User: The site on MbeD, a mobilization protein from Escherichia coli, is a long helical face where leucines and aromatic rings run beside glutamates and glutamines. How can a binder cover the greasy strip while satisfying its polar border?

Target: MTELETHLLNALEQLQQDYMQRLSEWESAFVELQKMFSLTQRDNAMLNERVMQLSQQVQHLSEQTERLSQLYSENWR

Starting minibinder: LEEAMRRFRRARADLEEAFKEARRRLREAKRVRKDGRSTKEDKRRALRRAIESLVELLIAMIRAEMAKAGVISEFEKEYLGL

In silico complex, binder last:
């Protein structure tokens, strides 16, 4: 019976160390996951801005091409 | 998600205290059991208190697991649009 209390105390100490360690590892892994997603969201926002900029460049080039085409039509008369 | 992480950290702290309390009551039950001056009723009471603290420890473990689930749920809402 006295050995039982000692065994329970030892088991409880071991359980606390193991369980609290697992919770700490879980928290650390989760914080790293959140950080990874935050960086990905930032990169996606930057890519969206570059797509918008490229769209404007394509529109500008299209307008320049149309003006050039009109010049050639007027000059070959 | 910051509030859910704060709740998780509190649940973890509460769990640590529950472990400490369970050890304290087991040590007291052992001390009372070995004390030649303690009555049979004293010994039974100390053991009952230790068992009660083990039940509270299990509850604190469950609350910590629920807090983990809460963190995951808020992450899904904030980062995955769910």
């Amino acid at each position: 019976m006295t050995e039982l209390e000692t065994h329970l105390l030892n088991a409880l100490e071991q359980l606390q160390q193991d369980y609290m360690q697992r919770l700490s590892e879980w928290e650390s892994a989760f914080v790293e996951l959140q950080k990874m997603f935050s960086l990905t969201q930032r990169d996606n926002a930057m890519l969206n801005e570059r797509v918008m900029q490229l769209s404007q460049q394509v529109q500008h080039l299209s307008e320049q091409t149309e003006r050039l085409s009109q010049l050639y039509s007027e000059n070959w008369r | 998600l910051e509030e859910a992480m704060r709740r998780f950290r509190r649940a973890r702290a509460d769990l640590e205290e529950a472990f400490k309390e369970a050890r304290r009551r087991l040590r007291e039950a052992k001390r009372v059991r070995k004390d030649g001056r303690s009555t049979k009723e004293d010994k039974r009471r100390a053991l009952r208190r230790a068992i009660e603290s083990l039940v509270e420890l299990l509850i604190a473990m469950i609350r910590a697991e629920m807090a983990k689930a809460g963190v995951i749920s808020e992450f899904e809402k904030e980062y995955l649009g769910l």

Expert: This 82-residue binder lays two helices along the strip, with hydrophobic side chains against it and polar ones at its edges. All structures and outcomes here are predictions rather than measurements, and real binding may differ. Each candidate is compared with the parent, the best design so far. Residues belong to the binder unless marked as the target's.

User: What does R27E+V71A do?

Expert: R27, in the first helix, rests on target L9, and V71, in the second, touches target W26 and F30. The candidate outperforms the start in silico and becomes the parent. E27 still meets target L9, while A71 keeps only target F30. These contacts don't explain the gain, and neither change can be credited alone.

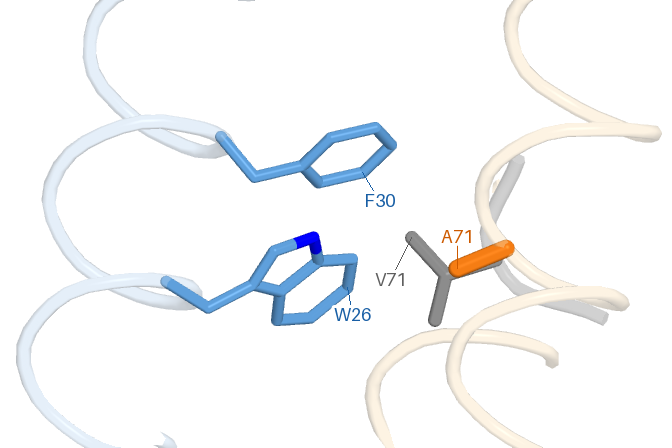
V71A beside target W26 and F30, with the old side chain gray, the new one orange and target residues blue. Each close-up shows one of several predicted models, with close polar atoms joined by dashes; a bond that most other predictions lack is treated as absent in the text.

User: And R23K+A71S?

Expert: R23, in the first helix, forms a salt bridge with target E13 and a hydrogen bond with target Q16; A71 touches target F30. The result is about level with the parent, which stays. K23 keeps the bridge without the hydrogen bond, and S71 keeps alanine's contact, so both changes appear conservative.

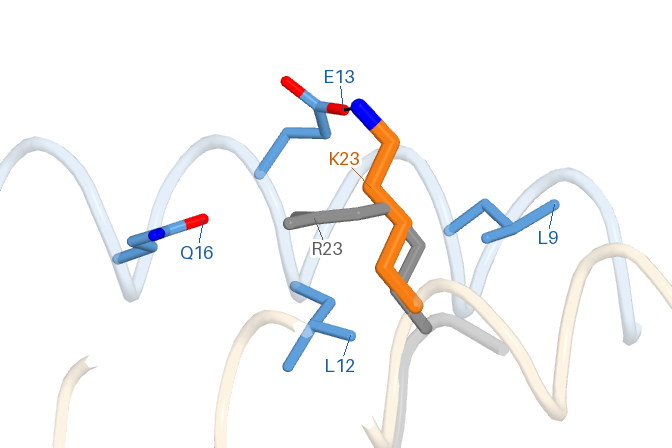
R23K among target L9, L12, E13 and Q16.

User: How about F8H+R33K+I72M?

Expert: In the first helix, F8 lies against target L23, W26 and E27, and R33 pairs with target E5. In the second, I72 touches target W26. This candidate roughly ties in silico and is set aside. All those contacts persist, and H8 hydrogen-bonds to target E27, K33 reaches target M1 and T2, and M72 adds target F30. Losing R9's salt bridge to target E27 may offset the additions.

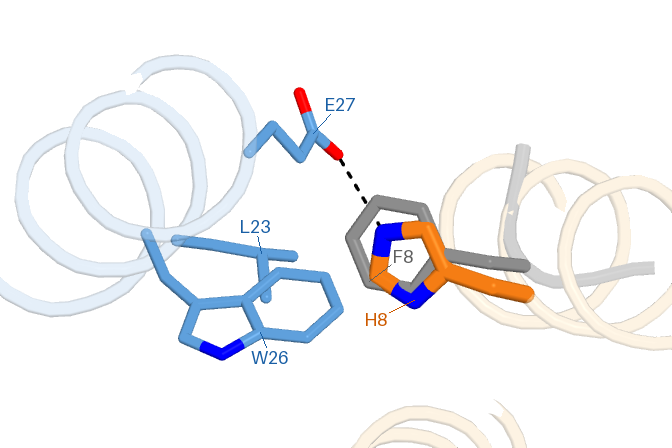
F8H with target L23, W26 and E27.

User: What happens with R23K+K68V?

Expert: R23 engages target E13 and Q16, while K68, in the second helix, lies against target W26. The pair underperforms in silico by a wide margin and is dropped, with no reliable binding arrangement predicted. Since R23K is tolerated earlier, suspicion falls on K68V: valine may be too short to cover the tryptophan ring, and it favors helices less.

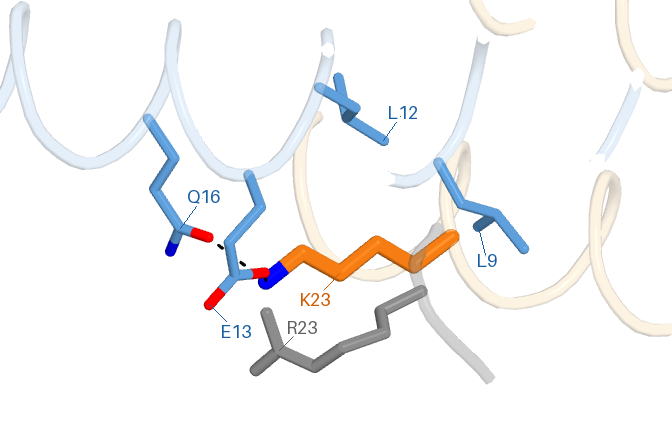
R23K near target L9, L12, E13 and Q16.

User: What about E16F+K30H, both in the first helix?

Expert: E16 grazes target M20; K30 touches target E5 and hydrogen-bonds to target T6. Predicted performance hardly moves, so the parent stands. F16 only skims target Q16 and M20, probably burying little of its ring. H30 meets target M1 and hydrogen-bonds to target E5, trading one polar partner for another.

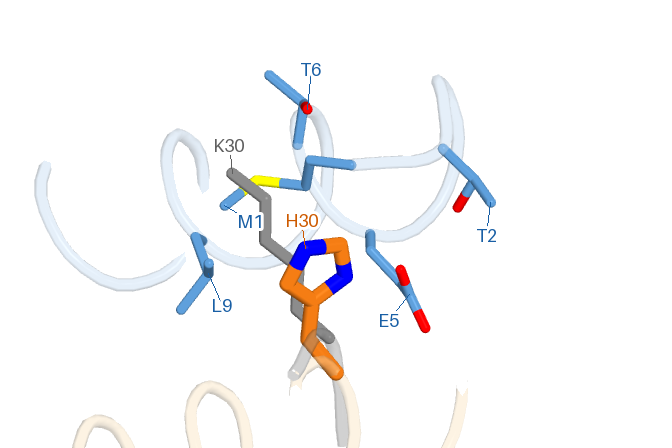
K30H beside target M1, T2, E5, T6 and L9.

User: How does R12I+E78L fare?

Expert: R12, in the first helix, contacts target M20, and E78, in the second, brushes target Q41. In silico the candidate underperforms severely and is discarded. Its placement is too uncertain to read contacts. Removing a long, positive side chain near target E27 is a plausible cause, but E78L could contribute.

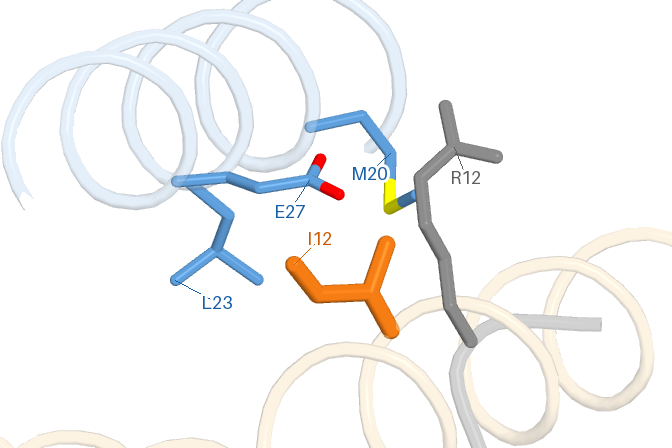
R12I with target M20, L23 and E27.

User: And R12K+E16N+K20E+R23K?

Expert: Along the first helix, R12 touches target M20, E16 hardly reaches it, K20 has no steady partner, and R23 engages target E13 and Q16. This set outperforms the parent in silico, and all four changes carry forward. K12 lies on target M20 and L23 and bridges to target E27. N16, E20 and K23 all hydrogen-bond to target Q16, while K23 also covers target L9 and L12 and retains the salt bridge. Glutamine's amide both donates and accepts hydrogen bonds, so surrounding it may help, though no change is isolated.

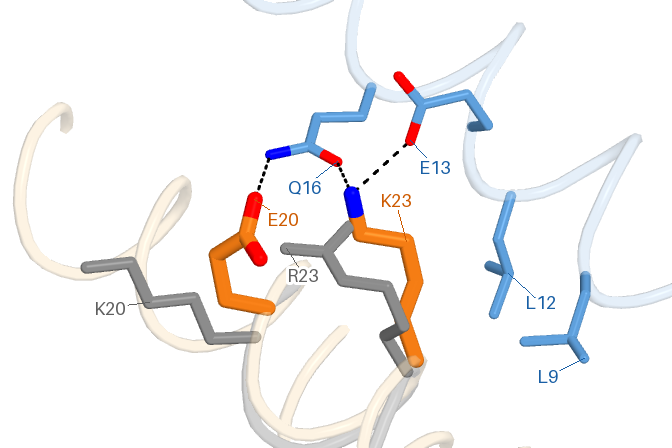
R23K and K20E by target L9, L12, E13 and Q16.

User: What comes of F8I+N16F+E65M+L80Y?

Expert: F8 contacts target L23, W26 and E27, and N16 meets target Q16 and M20. In the second helix, E65 hydrogen-bonds to target Y19 and L80 touches target F37. The candidate greatly underperforms in silico, leaving the parent in place. No trustworthy pose emerges. Giving up F8's ring and the polar groups of N16 and E65 could all matter, but their effects can't be separated.

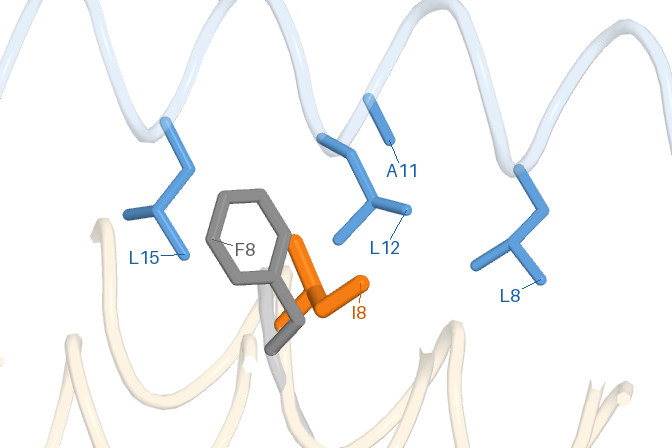
F8I, with the old binder laid onto the new pose, near target L8, A11, L12 and L15.

User: What does E27R+A71S do?

Expert: Binder E27 rests on target L9, and A71 on target F30. The computed outcome is essentially unchanged, and the parent is kept. R27 and S71 hold the same partners, suggesting that the carbon stem at position 27 supplies the leucine contact whichever charge it carries.

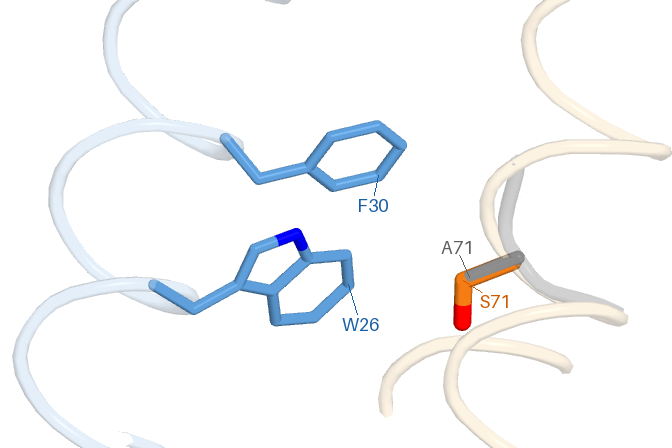
A71S next to target W26 and F30.

User: And K43E+K68R+I72M, all in the second helix?

Expert: K43 has no lasting target contact, K68 touches target W26, and I72 touches target W26 and F30. This roughly matches the parent in silico and isn't adopted. E43 remains unengaged, while R68 and M72 preserve the ring contacts, probably because both offer long, flexible chains.

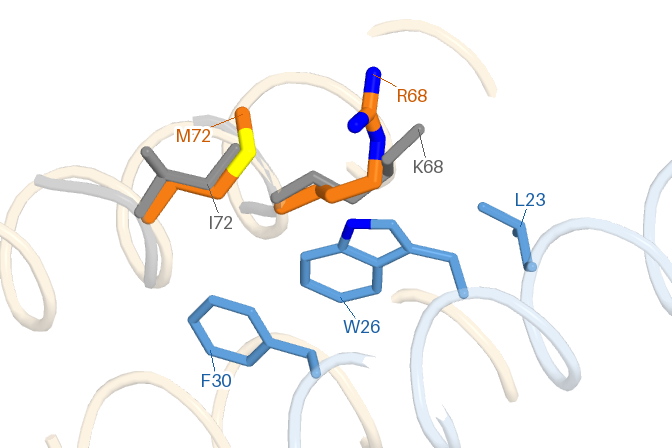
I72M and K68R with target L23, W26 and F30.

User: How about K12R+N16E+K30A+K68R?

Expert: K12 meets target M20, L23 and E27; N16, target Q16 and M20; K30, target E5 and T6; and K68, target W26. The candidate slightly underperforms in silico and is left behind. R12 keeps the salt bridge but loses target L23, and E16 keeps the hydrogen bond but loses target M20. A30 touches only target M1, while R68 stays on target W26. Thinner hydrophobic packing may account for the small decline.

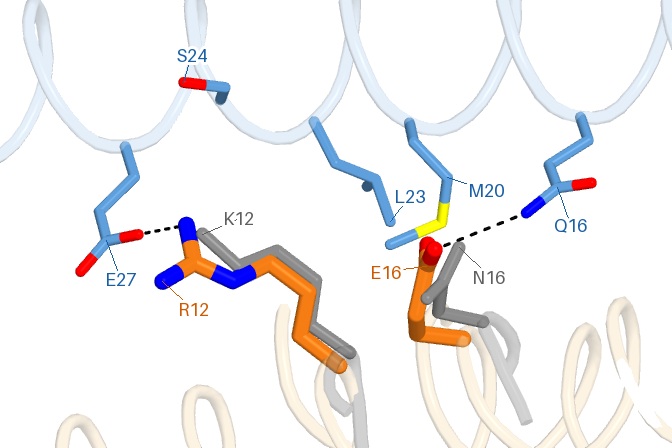
K12R and N16E beside target Q16, M20, L23, S24 and E27.

User: What happens with K30A+A50F+A71S?

Expert: K30 engages target E5 and T6, A50 in the second helix has no steady partner, and A71 touches target F30. By a slight margin, this outperforms the parent in silico and replaces it. A30 meets target M1, S71 stays on target F30, and F50 reaches target L12 as L26 and L54 lose it. The large ring may cover that leucine better, although A50F is never tried alone.

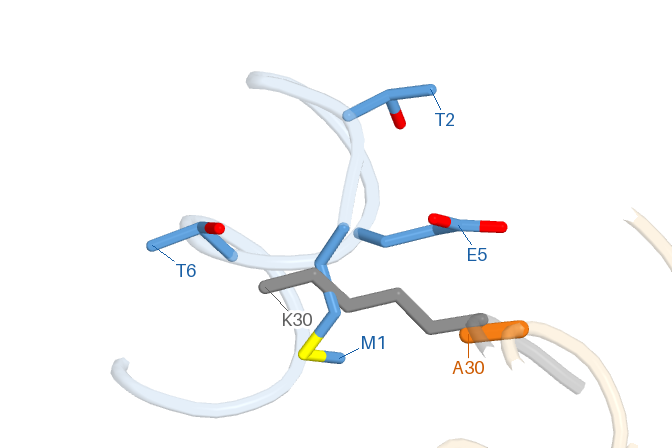
K30A with target M1, T2, E5 and T6.

User: And K23Y+Y79S?

Expert: K23 spans target L9, L12 and E13 and hydrogen-bonds to target Q16. Y79, late in the second helix, covers target Q34, F37, S38 and Q41. The candidate comes out about even in silico, so the parent holds. Y23 keeps lysine's partners and adds a hydrogen bond to the backbone of target L12, whereas S79 retains only target F37. A gain and a loss may cancel.

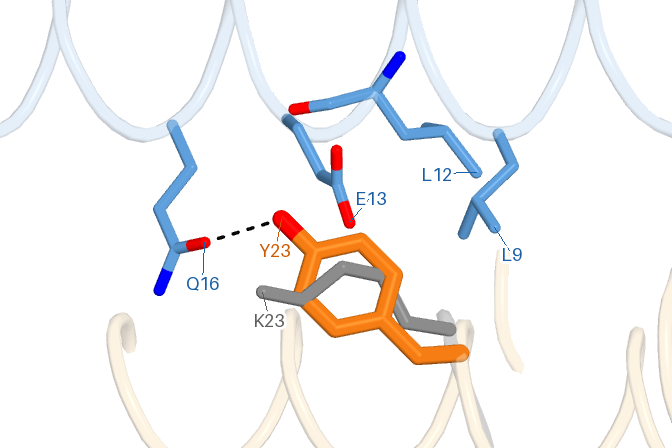
K23Y among target L9, L12, E13 and Q16.

User: What about N16Q+E27R+K34E+S71V?

Expert: N16 meets target Q16 and M20, binder E27 grazes target L9, K34 in the first helix brushes target M1, and S71 touches target F30. The predictions show no clear difference, and the parent remains. Binder Q16 keeps the hydrogen bond but loses target M20, R27 bridges to target E13, and V71 adds target W26. E34 hydrogen-bonds to the backbone of target M1 but sits near target E5, where repulsion may counter the added contacts.

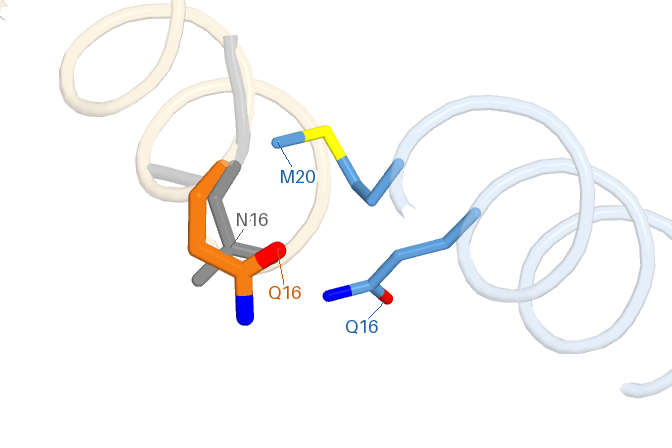
N16Q beside target Q16 and M20.

User: Which design ranks highest overall?

Expert: The K30A+A50F+A71S candidate, which far outperforms the start in silico, with moderate confidence in its predicted interface. Relative to the start, it carries R12K+E16N+K20E+R23K+R27E+K30A+A50F+V71S.

Its sequence: LEEAMRRFRRAKADLNEAFEEAKRRLEEAARVRKDGRSTKEDKRRALRRFIESLVELLIAMIRAEMAKAGSISEFEKEYLGL

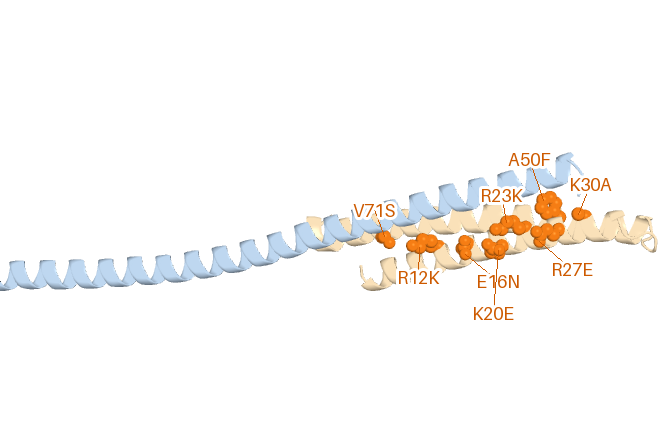
The whole final complex, with the target pale blue, the binder pale orange and side chains that differ from the start as orange spheres.

User: So what does this target want from a binder?

Expert: The predictions favor hydrophobic cover along the whole strip. L26 and F50 meet the target's L8, L9 and L12 patch; binder L15, F19 and M61 gather around target Y19; F8, K68 and I72 flank target W26; and F75, Y79 and L80 cover target F37.

At the border, they favor positive side chains at 9 and 12 for target E27 and at 33 for target E5, with hydrogen-bonding groups at 16, 20 and 23 for target Q16 and at 65 for target Y19. Position 68 appears to suit a long chain such as lysine or arginine, and position 8 a ring. Position 27 accepts either charge, and 71 takes alanine, serine or valine.

The predictions argue against short, branched side chains at 8, 12 and 68, and against removing E65's polar group. Each appears in a candidate that falls far behind, though always alongside other changes.